Interviewer: The target is cytokinin riboside 5'-monophosphate phosphoribohydrolase from Veillonellaceae: MTTYKNITVYCGSHFGNDGAFASLAARLGEALGKGGFHMIYGGGTVGLMGLAADAAMAAGGRVTGIIPRVFIEKEQAHRGITELLEVPDMVTRKQTLIESGDAFIVLPGGIGTLEELADTFSHYRIYAAPGSRPPILIANIDGIYDPLKVLFQNWLALGFIEKEDLSSIHFCSSLEEIMKILEK

The starting minibinder is: MRKKRYAFRLKNGDFAFLFLDKIDEDGIEWYHVVVKDENGEYIAYRLSVEDPKFIEVMDAVDEVLIEVN

Backbone model:
């Protein structure tokens, strides 16, 4: 029996015009807060990440943001969350995000979100046995990440990753699937 | 209103999330407004503070939960 408590959330820094992404971010934040999970994220105030953090806080959840000092000066920091941890640089930020999480959720986003996913996947491939790896839950709503799923299968078929490397990677088609895994 | 973000509890118990998008050339503030529809699904709007829907959301506010610069 495994209880996930510290949930690292990766998502886009843009708010965008697509209401489905904002809806997903708000629903996830609300679900994490109501479920008593501790949300950990990049500490920014903009776009989907700020929305997810606000929804978690509004629902009574605990939220920790991890932000490099230079972004504090630019007022990108979210001061309305439970705790804002300032770190010296992006390398430290990425490592702290990985080390803080018991489980990882990847919401819609761009190249920065993909980088965070890849870094987390690579980290646990190197440093943990397959049975010890935390879940990485990819919010593949409306097939947004279908091309990524195909890429992973191609890597498996071509021998660049093993079947066991994918055992902790979950392409979820709904928030309900994500929450079912987190609540095991 | 001049804050970058708000989270409100509405009178019906729902949450509303507002993010400042821009201040236009006339000085009018525009927000991304995220609130549940009648089916309980979050809908994102982009509204000026003068929009009737924006005013409807603000009239329904019960409590300010988050207010951030």
């Amino acid at each position: 029996m495994t209880t996930y408590k510290n949930i690292t959330v990766y998502c886009g820094s843009h708010f965008g015009n697509d209401g489905a992404f904002a809806s997903l971010a708000a629903r996830l934040g609300e679900a994490l807060g109501k479920g008593g999970f501790h949300m950990i994220y990049g500490g920014g105030t903009v776009g989907l990440m700020g929305l997810a953090a606000d929804a978690a806080m509004a629902a009574g959840g605990r939220v920790t943001g991890i932000i490099p000092r230079v972004f504090i000066e630019k007022e990108q920091a979210h001061r309305g969350i439970t705790e804002l941890l300032e770190v010296p640089d992006m390398v430290t930020r990425k490592q702290t995000l990985i080390e803080s999480g018991d489980a990882f959720i990847v919401l819609p986003g761009g190249i920065g979100t993909l980088e965070e996913l890849a870094d987390t996947f690579s980290h646990y491939r190197i440093y943990a046995a397959p049975g010890s790896r935390p879940p990485i839950l990819i919010a593949n709503i409306d097939g947004i990440y279908d091309p990524l799923k195909v890429l992973f299968q191609n890597w498996l078929a071509l021998g660049f990753i093993e079947k066991e490397d994918l055992s902790s990677i979950h392409f979820c088609s709904s928030l309900e699937e994500i929450m079912k895994i987190l609540e095991k | 209103m001049r804050k970058k973000r708000y989270a409100f509890r509405l009178k019906n118990g729902d949450f509303a999330f507002l993010f400042l998008d821009k201040i236009d050339e006339d000085g009018i503030e525009w927000y991304h407004v995220v609130v549940k529809d009648e089916n309980g699904e979050y809908i994102a709007y982009r509204l000026s503070v003068e929009d009737p829907k924006f005013i409807e959301v603000m009239d329904a506010v019960d409590e300010v939960l988050i207010e951030v610069n």

All structures and outcomes here are predictions, untested by experiment.

What does p.His32Glu do to the binder, whose His32 rests against target Phe15?

Designer: The mutant ranks higher and becomes the best design so far. Glu32 touches the same target ring, so the contacts don't explain the gain.

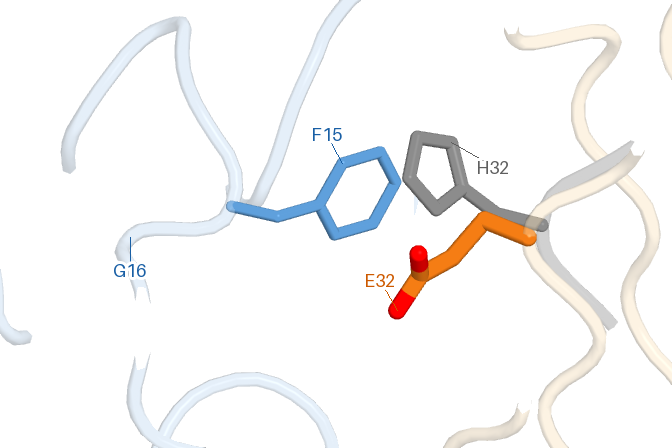
The p.His32Glu swap near target Phe15 and Gly16, with the old side chain gray, the new one orange and target residues blue. Throughout, dashed lines are the polar contacts of just the one model drawn; a bond that most other predictions lack is treated as absent in the text.

Interviewer: Binder Glu41 just grazes target Arg27. What about p.Glu41Pro?

Designer: It ranks far lower, and Glu41 stays. No reliable bound arrangement emerges, perhaps because proline, lacking a backbone NH, disrupts the fourth strand.

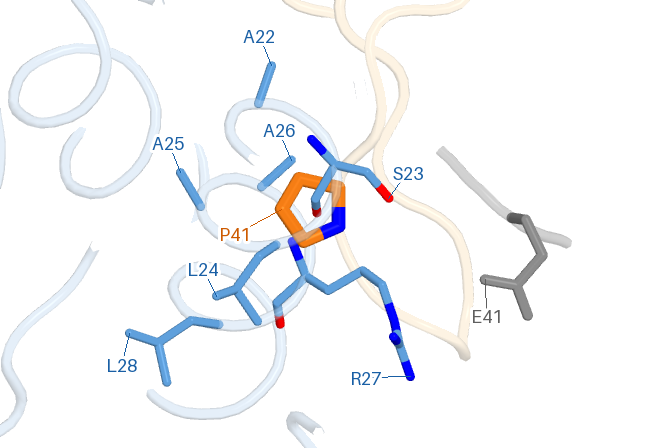
The p.Glu41Pro mutant laid onto the earlier pose, near target Ser23 and Arg27.

Interviewer: And p.Met1His, in a binder loop with no lasting target contact?

Designer: The ranking is essentially unchanged, so Met1 remains. Histidine doesn't engage the target either, which probably explains the indifference.

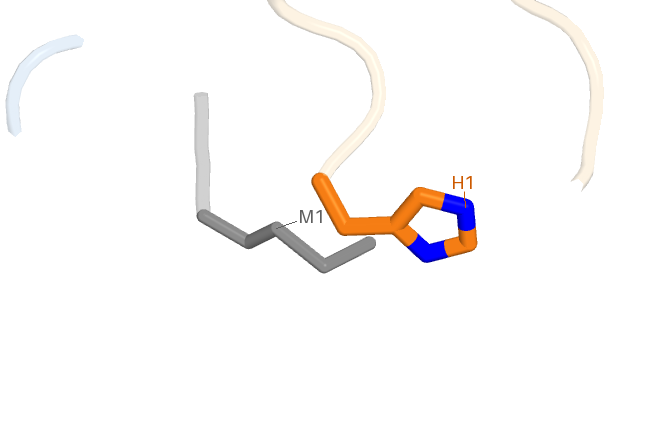
The p.Met1His swap, with no target residue close enough to draw.

Interviewer: Binder Phe17 lies against the target's helical Leu51, Asp54, Ala55 and Ala58. How does p.Phe17Tyr fare?

Designer: It is expected to reduce affinity sharply and is dropped. The binder can no longer be placed with confidence. This largely nonpolar patch may have no room for a buried hydroxyl.

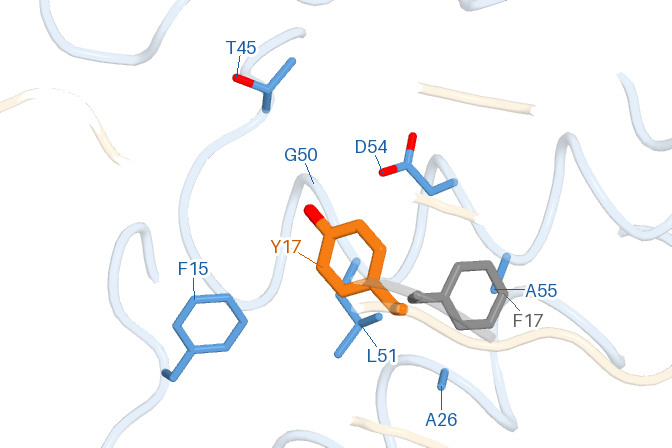
The p.Phe17Tyr swap near target Leu51, Asp54 and Ala55.

Interviewer: One mutant combines p.Phe19Tyr and p.Ala44Pro. Binder Phe19 touches target Phe15, Gly50 and Leu51, while binder Ala44 skims target Gly19 and Ala22. What happens?

Designer: The pair is computed to be favorable, and both carry forward. Tyr19 sits against target Phe15, Leu51 and Asp54, hydrogen-bonding to the aspartate, and Pro44 settles onto target Gly19. Binder Glu41 also gains a hydrogen bond to target Ser23. Added polar bonds and closer packing may both help, but neither swap can be credited alone.

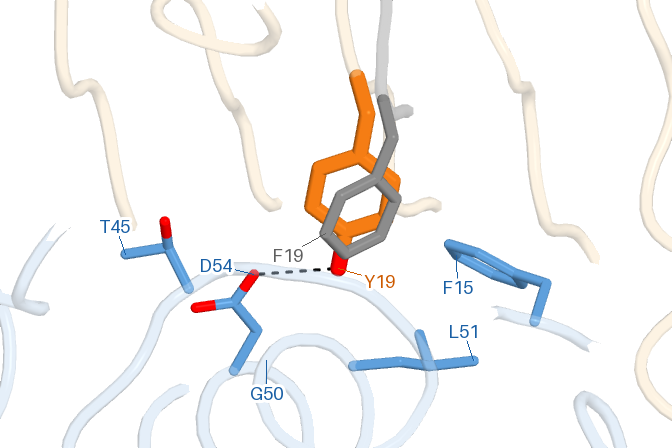
The p.Phe19Tyr swap near target Phe15, Leu51 and Asp54.

Interviewer: Binder Val34, on the third strand, meets target Leu51. What does p.Val34Phe do?

Designer: It is expected to enhance affinity and joins the best design so far. The ring keeps target Leu51 and also reaches target Phe15 and Ala22, apparently filling a hydrophobic space that valine cannot span.

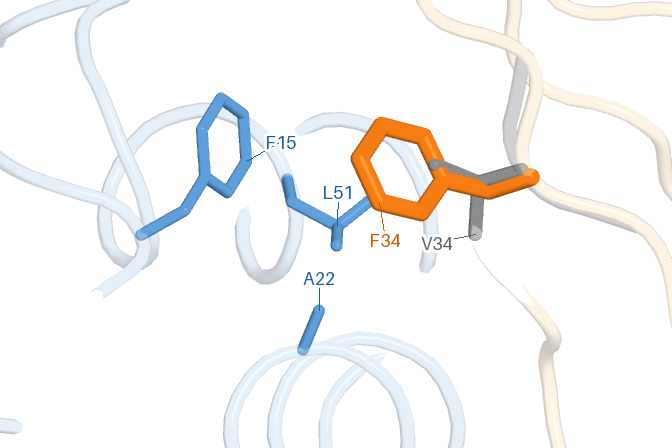
The p.Val34Phe swap among target Phe15, Ala22 and Leu51.

Interviewer: Binder Glu41 now hydrogen-bonds to target Ser23 and forms a salt bridge with target Arg27. What about p.Glu41Arg?

Designer: That mutant ranks much lower, so glutamate stays. There is no dependable model of the complex, but replacing an acid with a positive charge plausibly turns attraction to Arg27 into repulsion.

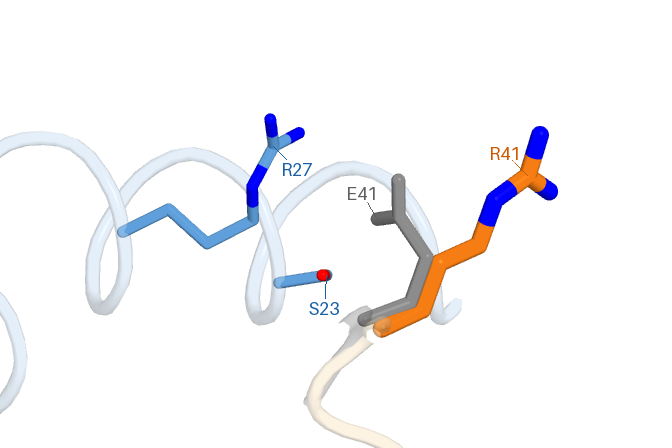
The p.Glu41Arg mutant laid onto the earlier pose, beside target Ser23 and Arg27.

Interviewer: Binder Ala7, on the first strand, makes no consistent target contact. How does p.Ala7Pro come out?

Designer: It is computed to be strongly unfavorable and is discarded. Proline also stays clear of the target, while binder Ile66 shifts from target Asp54 to Met57. The cost may come indirectly, from a distorted strand.

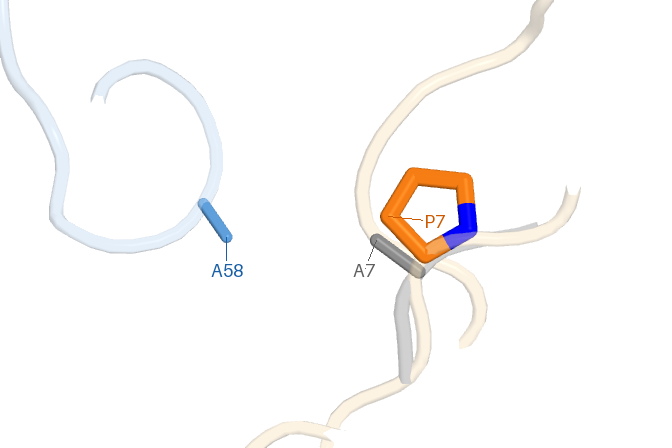
The p.Ala7Pro swap near target Ala58.

Interviewer: What if p.Phe17Leu replaces the binder ring that covers target Leu51, Asp54, Ala55 and Ala58?

Designer: The mutant ranks far lower, and Phe17 stays. Leucine reaches all of those except Ala58. Binder Tyr19 also loses target Phe15, and binder Pro44 loses target Gly19, suggesting that the ring helps seat the wider interface.

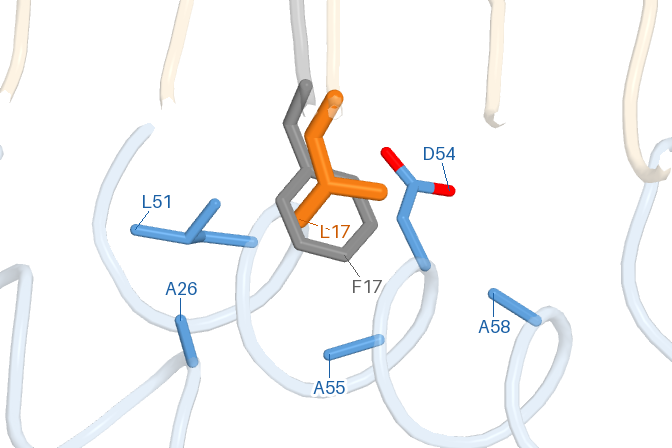
The p.Phe17Leu swap near target Leu51, Asp54, Ala55 and Ala58.

Interviewer: Back at binder Ala7, with no regular partner on the target, what about p.Ala7Leu?

Designer: It is expected to reduce affinity greatly, so alanine remains. Leucine reaches target Ala58, but binder Phe17 loses that residue and binder Ile66 loses target Asp54. The extra bulk seems to crowd out existing contacts.

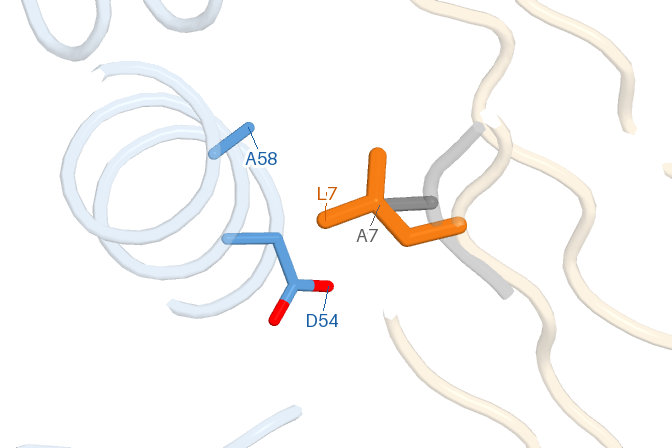
The p.Ala7Leu swap beside target Asp54 and Ala58.

Interviewer: Binder Phe34 spans target Phe15, Ala22 and Leu51. What follows from p.Phe34Ala?

Designer: A much lower rank, so the ring is retained. Alanine holds none of those contacts and probably leaves a hydrophobic gap.

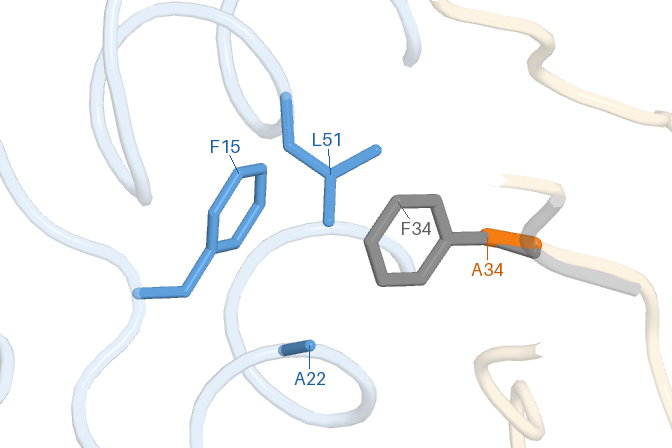
The p.Phe34Ala swap among target Phe15, Ala22 and Leu51.

Interviewer: The binder's own Phe15 leans on target Glu30, Ala58 and Ala59. How about p.Phe15Glu?

Designer: This swap is computed to be highly unfavorable and is left out. The packing disappears, the new acid sits near target Glu30, and binder Tyr42 loses its hydrogen bond to that residue. Charge repulsion and lost nonpolar contact likely both contribute.

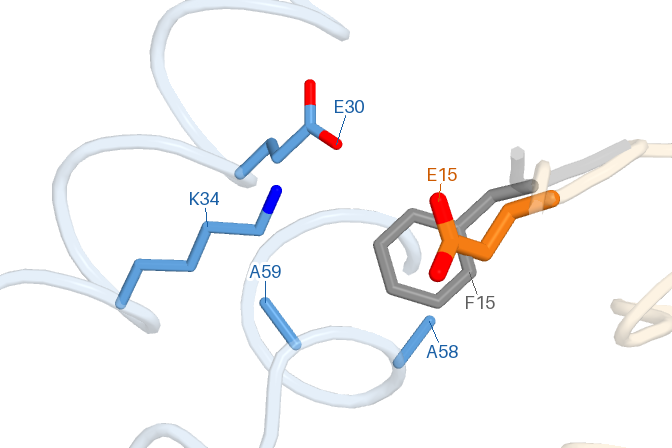
The binder's p.Phe15Glu swap near target Glu30, Lys34, Ala58 and Ala59.

Interviewer: And p.Phe17Val, where the binder's ring lies along target Leu51, Asp54, Ala55 and Ala58?

Designer: It ranks far below the best design so far and is dropped. Valine touches only Leu51 and Asp54, and new hydrogen bonds from binder Tyr19 to the target backbone don't compensate. Taken with leucine and tyrosine, this suggests a site fitted to a large, wholly nonpolar ring.

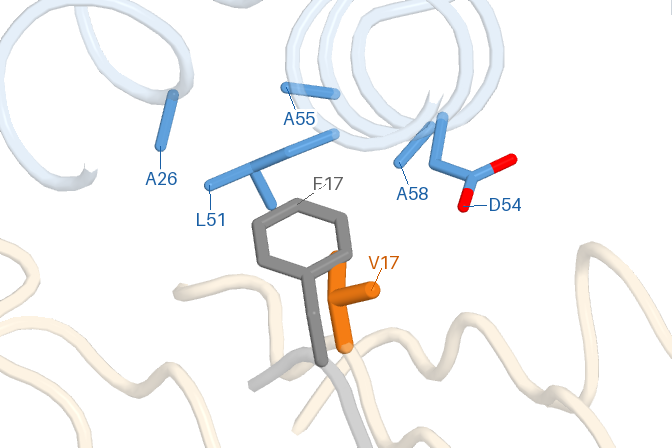
The p.Phe17Val swap near target Leu51, Asp54, Ala55 and Ala58.

Interviewer: Binder Lys36 forms a salt bridge with target Glu30. What does p.Lys36Tyr bring?

Designer: A large reduction in affinity is expected, so lysine stays. Tyrosine only brushes Glu30. Binder Gly40 gains a backbone hydrogen bond to target Arg27, but that apparently cannot replace the charge pair.

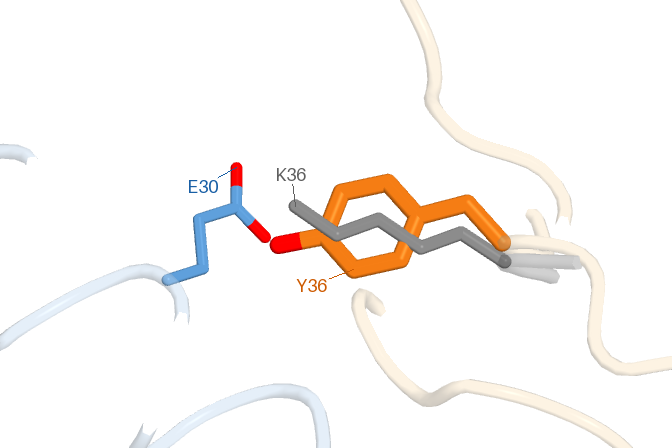
The p.Lys36Tyr swap beside target Glu30.

Interviewer: Binder Glu32 by now has no persistent target contact. What about p.Glu32His, back to the starting residue?

Designer: It ranks higher and is kept. Histidine rests against target Phe15, and binder Arg5 moves a hydrogen bond from target His78 to the backbone of target Thr45. Since glutamate ranks higher in the starting design, the preference seems to depend on the surroundings, perhaps on binder Tyr19 and Phe34 now sharing that target ring.

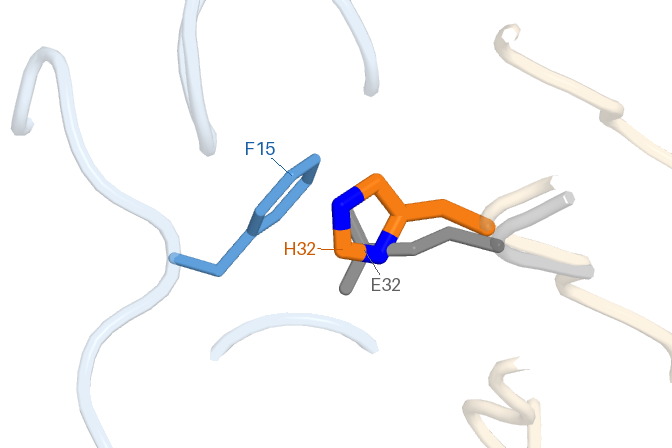
The p.Glu32His swap beside target Phe15.

Interviewer: With binder Phe34 against target Phe15, Ala22 and Leu51, how does p.Phe34Leu do?

Designer: It is computed to be unfavorable, and phenylalanine stays. Leucine keeps target Ala22 and Leu51 but misses target Phe15. Partial filling would explain a milder penalty than alanine's, and fits phenylalanine's advantage over valine.

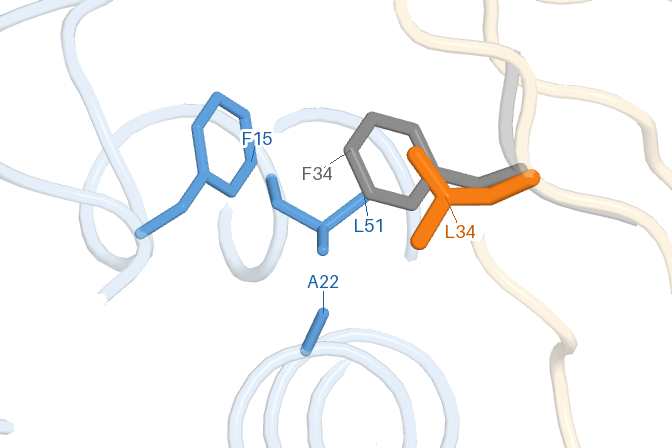
The p.Phe34Leu swap among target Phe15, Ala22 and Leu51.

Interviewer: Which design is best overall?

Designer: The one carrying p.Phe19Tyr, p.Val34Phe and p.Ala44Pro. It ranks far higher than the start, and its interface is predicted with confidence. Its sequence is: MRKKRYAFRLKNGDFAFLYLDKIDEDGIEWYHVFVKDENGEYIPYRLSVEDPKFIEVMDAVDEVLIEVN

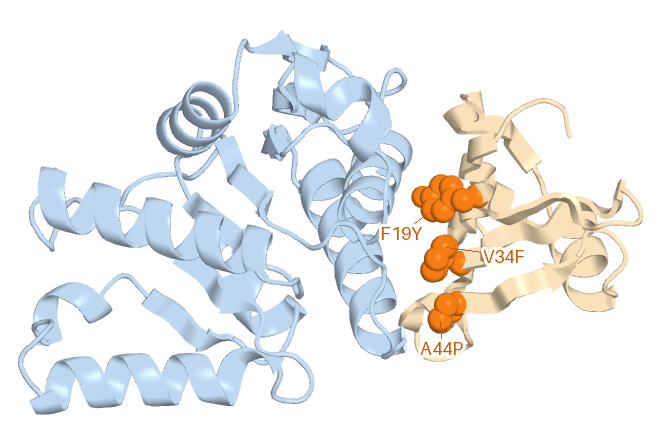
The whole final complex, with the target pale blue, the binder pale orange and side chains that differ from the start as orange spheres.

Interviewer: What does this target want from a binder?

Designer: The predictions favor strands that lay aromatic side chains across the target's helices and the loop bearing its Phe15. Binder Phe17 covers the target patch from Leu51 to Ala58, binder Phe15 covers target Ala58 and Ala59, and binder Phe34 bridges target Phe15, Ala22 and Leu51. The binder's Tyr19 and Pro44 are favored as a pair, and its His32 is preferred in this setting.

Around that core, the modelled charges are complementary: binder Lys36 meets target Glu30, binder Glu41 meets target Arg27, and binder Arg5 meets target Asp54. Binder Tyr42 adds hydrogen bonds to target Ser23 and Glu30, though no mutant probes it or Arg5.

On the binder, the predictions argue against smaller side chains at 17 or 34, a hydroxyl at 17, an acid at 15, and giving up the charge pairs at 36 or 41. They also disfavor proline at 7 or 41 and bulk at 7, where a small alanine appears to leave Phe17 the room it needs.